# Substitutions in a nanobody against the molybdopterin synthase sulfur carrier subunit

The target was the molybdopterin synthase sulfur carrier subunit from Pseudomonadota: MIKLLFFARLREALQTGSETLDFSPELDSVAAIIELLQARGGIWGELFADDQTVLVAVNQEMCDLETSVKEGDEVAFFPPVTGG

The starting nanobody, numbered sequentially rather than by an antibody scheme, was: QVQLQESGGGLVQAGGSLRLSCAASGSDISDYLVGWYRQAPGKQREFVAISVDGIEVYAGSVKGRFTISRDNAKNTVYLQMNSLEPEDTAVYYCNVQLGSLEYWGQGTQVTVSA

This is the structural model for those sequences.
Amino acid sequence: MIKLLFFARLREALQTGSETLDFSPELDSVAAIIELLQARGGIWGELFADDQTVLVAVNQEMCDLETSVKEGDEVAFFPPVTGG
Amino acid sequence: QVQLQESGGGLVQAGGSLRLSCAASGSDISDYLVGWYRQAPGKQREFVAISVDGIEVYAGSVKGRFTISRDNAKNTVYLQMNSLEPEDTAVYYCNVQLGSLEYWGQGTQVTVSA
């Protein structure tokens, strides 16, 4: 199982703070998980679109799209910040 | 409206420590997503740390050395920076978010000398 967490305005827009996925070899990276979420369409497609730069952490360490994901991992998503 | 004032920056020798403060006024920020970011000269602003809902996340380059914390009674966010390195030299900004609301501080300079 992989646990997904959604925080702040992501949680509000998605109307959920967490979700569990079954681990599979096709879901072994942050990029793969984001592609799955994008494919749902609707608000998921909007929030996780390629031009949105959500912040992602695996097991509480900030990471990039190429980061590997394994059985039991916790993947947290945070909204992007503005340029200031 | 929330206003943020960073303080605690300064000049420190490598290996030293500083504690940055980000005092918020205008509204209680207890439920906000809070974070620290930094920008070194000639570089893009980069993520340092986030705290929300009991979760803390750090950039790999600072994990184990920096600690984000809050004192909700003082409406203040902190960044404890230990084992400082010259590469930590930057202007440090705090950021707070709730829903679509987002506020930045003006920044505080941290300079780490060899």

All structures and binding effects described here were predicted by computation, and none was measured.

## Trial 1: L33D+E56N

In the starting template, CDR1 residue L33 rested against target A8 and P79, and CDR2 residue E56 grazed target Q60. Predicted binding with L33D+E56N worsened greatly. No reliable pose emerged, possibly because a carboxylate was poorly suited to the nonpolar surface that leucine had covered.

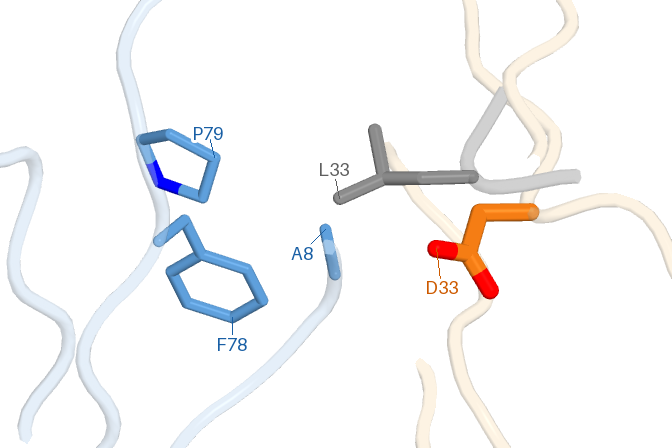
L33D near target A8, F78 and P79, with the old side chain gray, the new one orange and target residues blue. Only one of the repeated predictions is pictured each time, with dashes for its possible hydrogen bonds; some don't hold up in repeat predictions, and the text doesn't count them.

## Trial 2: I55Y+E102V

I55 in CDR2 touched only target F7, while E102 in CDR3 hydrogen-bonded to target T82. Calculations indicated that I55Y+E102V favored complex formation, and this design became the template. Y55 spread across target L5, F7, Q60, E74, A76 and F78 and hydrogen-bonded to E74, and new backbone hydrogen bonds formed nearby. These gains probably outweighed the bonds to T82 that V102 gave up.

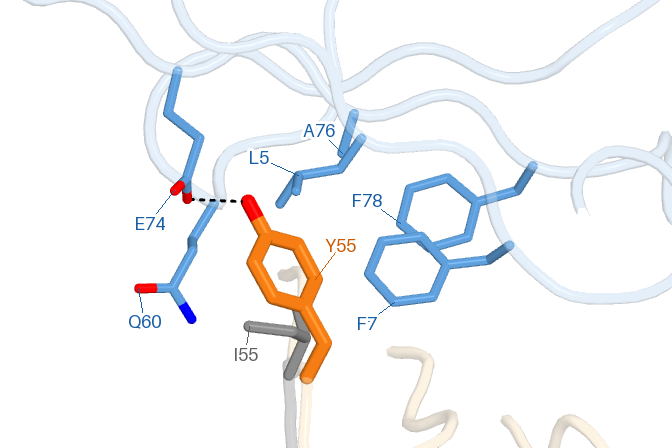
I55Y among target L5, F7, Q60, E74, A76 and F78.

## Trial 3: Y55F+V57P

Binder Y55 hydrogen-bonded to target E74, and binder V57 lay against target A57, Q60, E61, M62 and F78. Y55F+V57P was judged a heavy loss for predicted binding. F55 kept the ring contacts without the hydrogen bond, and binder E56 lost its backbone bond to target Q60. The missing hydroxyl, backbone strain from proline, or both could have been responsible.

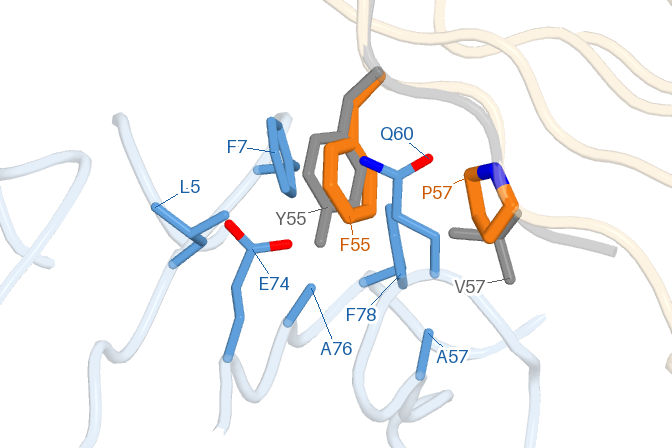
Y55F+V57P with target F7, A57, Q60, E74 and F78.

## Trial 4: L33P+D53W

In the template, L33 contacted target F78 and D53 brushed target F7. The model suggested that L33P+D53W weakened the interface. P33 met target V81 and W53 reached target F7 and A8, but binder I50 and V52 lost contact with F78 and F7, respectively. The new packing seemed to come at the expense of the existing CDR2 fit.

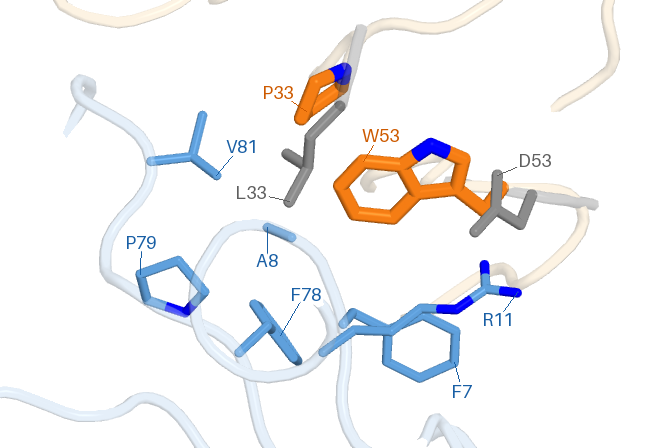
L33P+D53W with target F7, A8, R11, F78 and V81.

## Trial 5: V52I+E56N+Q97E

Binder V52 touched target F7 and F78, E56 made a backbone hydrogen bond to target Q60, and Q97 in CDR3 skimmed target P79, P80 and V81. Predicted binding with V52I+E56N+Q97E improved, and all three entered the template. I52 and N56 preserved their predecessors' contacts, whereas E97 settled against target V81 and T82, hydrogen-bonding to the backbone and side chain of T82. A carboxylate accepts such bonds well and plausibly contributed, although it was not tested alone.

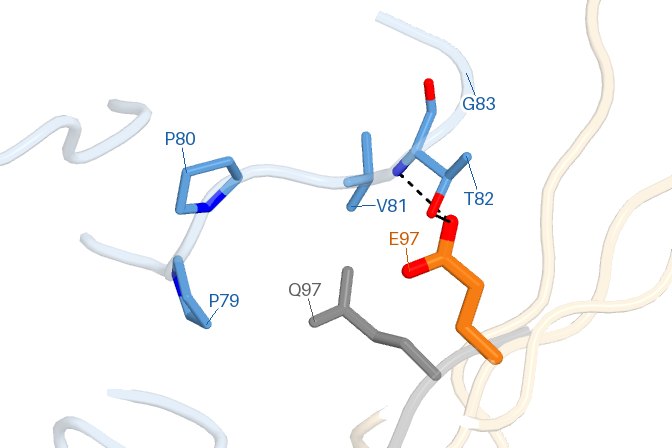
Q97E beside target P79 through G83.

## Trial 6: D31G+N56D

D31 in CDR1 had no persistent target contact, and binder N56 held the backbone bond to target Q60. Calculations indicated that D31G+N56D disfavored complex formation. The contacts were unchanged and offered no explanation, though glycine may have loosened the loop or the charge at position 56 may have been unfavorable.

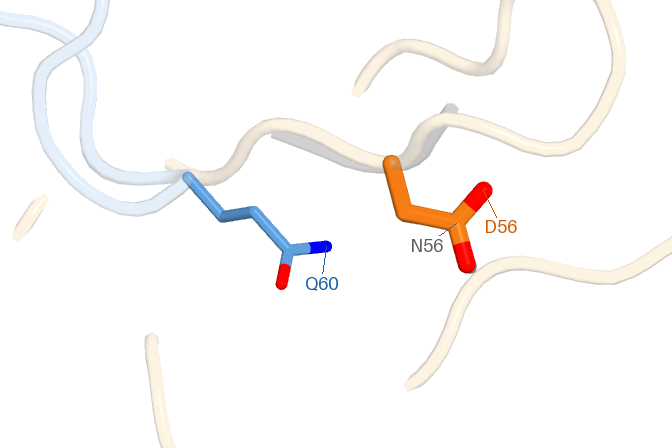
N56D beside target Q60.

## Trial 7: V34H+D53E

V34 in CDR1 did not consistently touch the target, while binder D53 now formed a salt bridge with target R11. V34H+D53E counted as a gain for predicted binding and became the template. E53 kept the bridge, touched target F7 and hydrogen-bonded to the backbone of target A8, presumably through its longer reach. H34 made no lasting contact, but an indirect contribution could not be excluded.

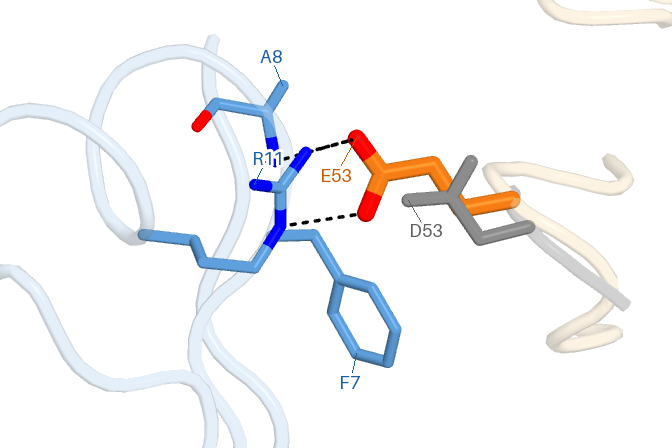
D53E with target F7, A8 and R11.

## Trial 8: I50V+Y55R

Binder I50 leaned on target F78, and Y55 covered target L5, F7, Q60, E74 and A76. According to the model, I50V+Y55R severely weakened the interface, leaving no dependable pose. Although arginine could in principle pair with E74, it probably replaced the ring poorly on this largely nonpolar patch, and the shorter valine may have compounded the loss.

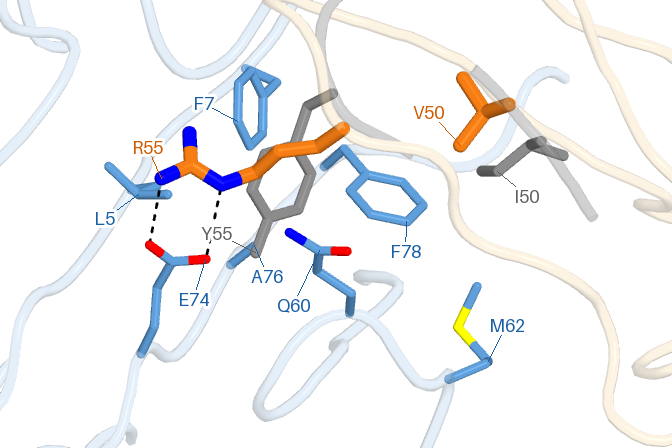
I50V+Y55R with target L5, F7, E74, A76 and F78.

## Trial 9: E53R+N56L

Binder E53 engaged target F7, A8 and R11, and N56 was bonded through the backbone to target Q60. Predicted binding with E53R+N56L worsened sharply. L56 retained the backbone bond, but R53 lost the glutamate's interactions and placed a positive charge near R11, making repulsion a likely cause.

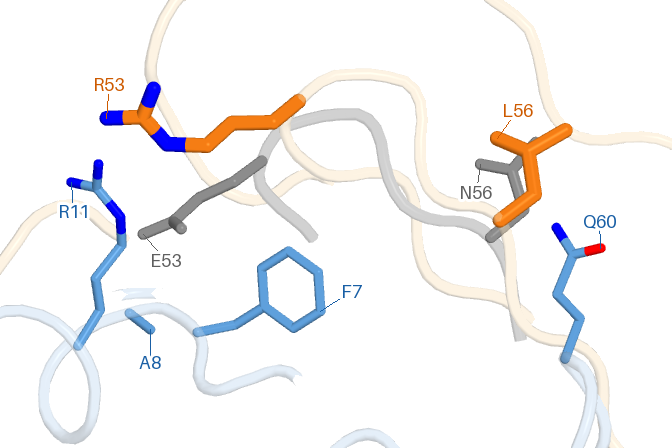
E53R+N56L with target F7, A8, R11 and Q60.

## Trial 10: E53A+N95Y

Binder E53 was paired with target R11, while N95 in CDR3 lightly touched target G83. Calculations indicated that E53A+N95Y strongly disfavored complex formation. Y95 reached target T82, but A53 made no sustained contact. This suggested that losing the acid was costly even without repulsion, although the bulky tyrosine may also have interfered.

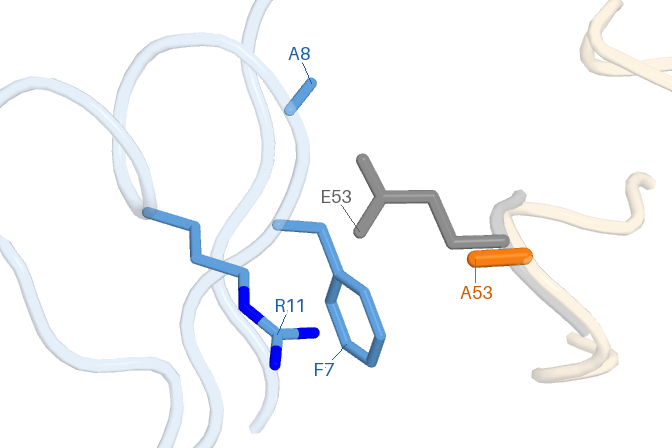
E53A with target F7, A8 and R11.

## Trial 11: I52F+N56R

Binder I52 sat against target F7, and N56 made its backbone bond to target Q60. I52F+N56R amounted to a large loss for predicted binding. Both contacts survived, but binder E53 lost F7 and binder L33 lost target V81. The larger ring may have displaced its neighbors, though an effect of arginine could not be separated.

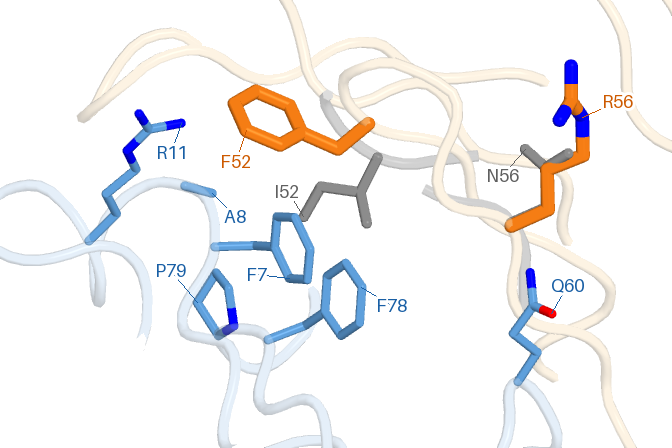
I52F+N56R with target F7, R11, Q60 and F78.

## Trial 12: D31G+L101V

Neither D31 in CDR1 nor L101 in CDR3 maintained contact with the target. In the model, D31G+L101V greatly weakened the interface. The new residues also lacked stable contacts, yet binder E97 lost target V81 and its bond to the T82 backbone, and binder Y37 lost target G83. Altered loop conformations offered a possible explanation.

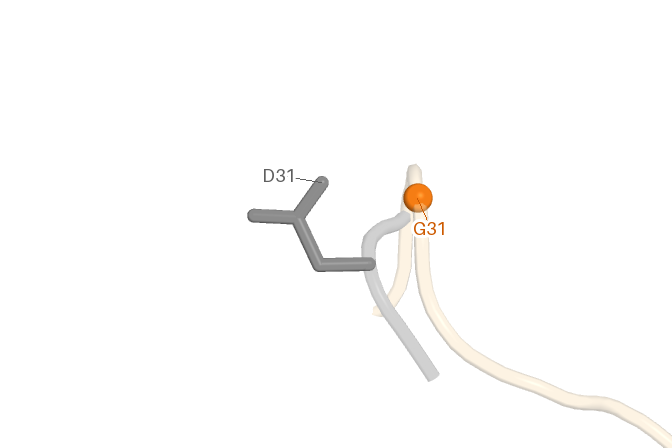
D31G, with no target residue close enough to be drawn.

## Trial 13: I52W+N56Y+E97W

Binder I52, N56 and E97 engaged target F7, Q60 and the V81–T82 segment, respectively. Predicted binding with I52W+N56Y+E97W worsened drastically. Y56 kept the backbone bond, and W52 added target R11 while binder E53 lost F7. W97 lay along target P79, P80 and V81 without bonding to T82. Aromatic bulk apparently could not replace the lost interactions.

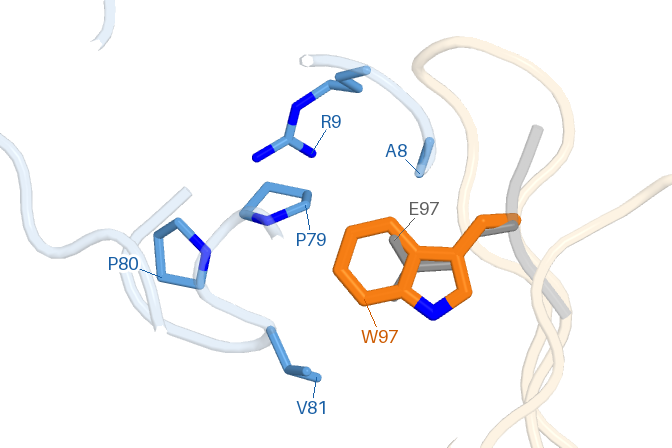
E97W near target P79, P80 and V81, with the old binder laid onto the new pose.

## Trial 14: I52V+E53D+E97L

Binder I52 and E53 shared target F7, E53 also held target A8 and R11, and E97 hydrogen-bonded to target T82. Calculations indicated that I52V+E53D+E97L disfavored complex formation. V52 touched target F7 and F78, D53 kept only the salt bridge, and L97 contacted only target P79. The lost hydrogen bonds to A8 and T82 were a plausible cause.

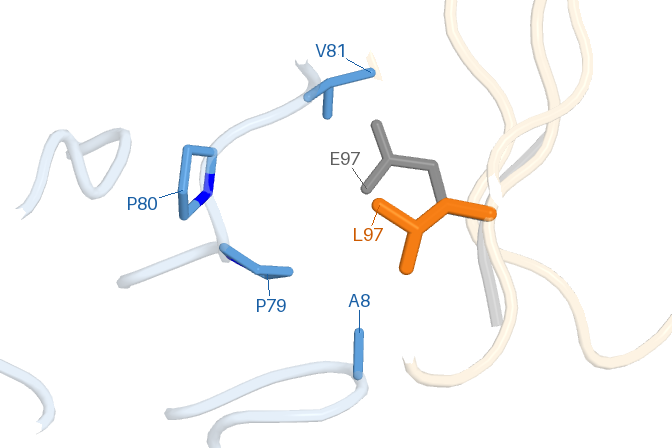
E97L near target A8, P79, P80 and V81, with the old binder laid onto the new pose.

## Trial 15: I52L+Y58W+E97I

Binder I52 touched target F7, Y58 paired its backbone with target Q60 and M62, and E97 held target V81 and T82. I52L+Y58W+E97I was judged a loss for predicted binding. L52 added target F78, and W58 kept the pairing while resting against Q60. However, I97 retained only V81 and binder E53 lost F7, so the extra packing probably failed to compensate.

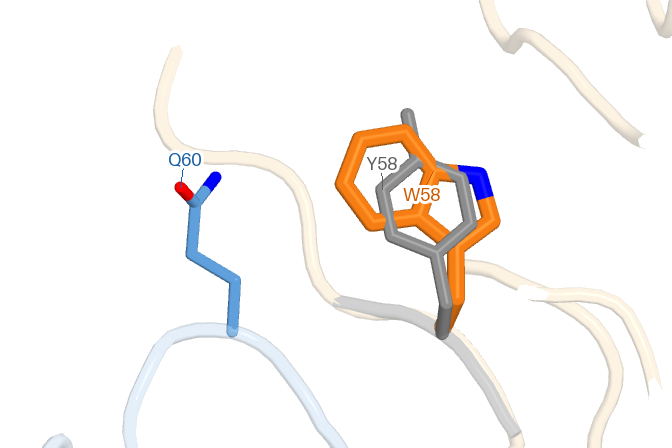
Y58W beside target Q60.

## Trial 16: I52V+E53D+A59P

Binder I52 contacted target F7, E53 engaged target F7, A8 and R11, and A59 in CDR2 grazed target E61. The model suggested that I52V+E53D+A59P severely weakened the interface. V52 gained target F78, D53 again kept only the salt bridge, and P59 had no lasting contact. The shorter acid likely contributed, and proline may have strained the backbone beside binder Y58, although the contacts did not show this.

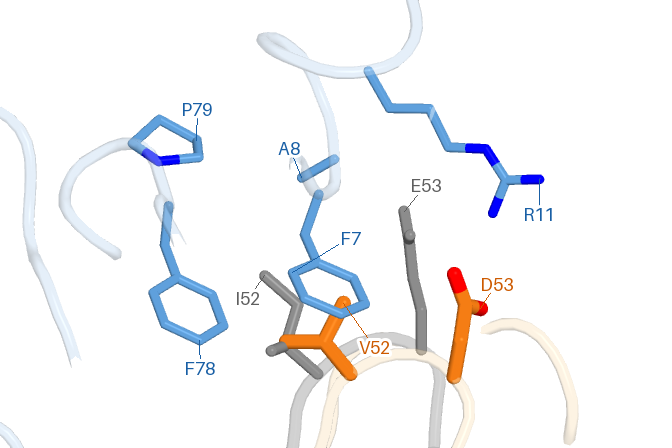
I52V+E53D with target F7, A8, R11, F78 and P79.

## The design carrying V34H+V52I+D53E+I55Y+E56N+Q97E+E102V

The best design combined the substitutions of trials 2, 5 and 7. It had a confidently modelled interface and was predicted to bind far better than the starting nanobody.

Its sequence was: QVQLQESGGGLVQAGGSLRLSCAASGSDISDYLHGWYRQAPGKQREFVAISIEGYNVYAGSVKGRFTISRDNAKNTVYLQMNSLEPEDTAVYYCNVELGSLVYWGQGTQVTVSA

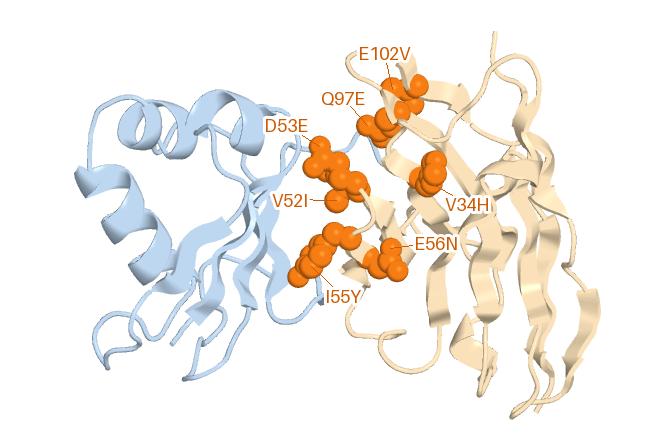
The final complex, with the target pale blue, the binder pale orange and side chains that differ from the start as orange spheres.

The predictions favored an interface carried mainly by CDR2. Tyrosine at position 55 covered target L5, F7 and A76 while bonding to E74, and glutamate at 53 reached both target R11 and the A8 backbone. Aliphatic side chains at 50, 52 and 57 fitted against target F78, F7 and M62, while positions 56 and 58 supplied backbone hydrogen bonds along target Q60 to M62. In CDR3, glutamate at 97 was favored as a hydrogen-bond acceptor for target T82, with binder L33, Y37, V102 and W104 flanking the target's C-terminal tail.

The predictions disfavored designs that shortened, removed or reversed the acidic side chain at 53, replaced Y55, or placed aromatics at 52, hydrophobic residues at 97 or aspartate at 33. The same held for proline at 33, 57 or 59 and for glycine at 31, despite its lack of target contact. Because substitutions were always made in combination, each of these preferences remained an inference.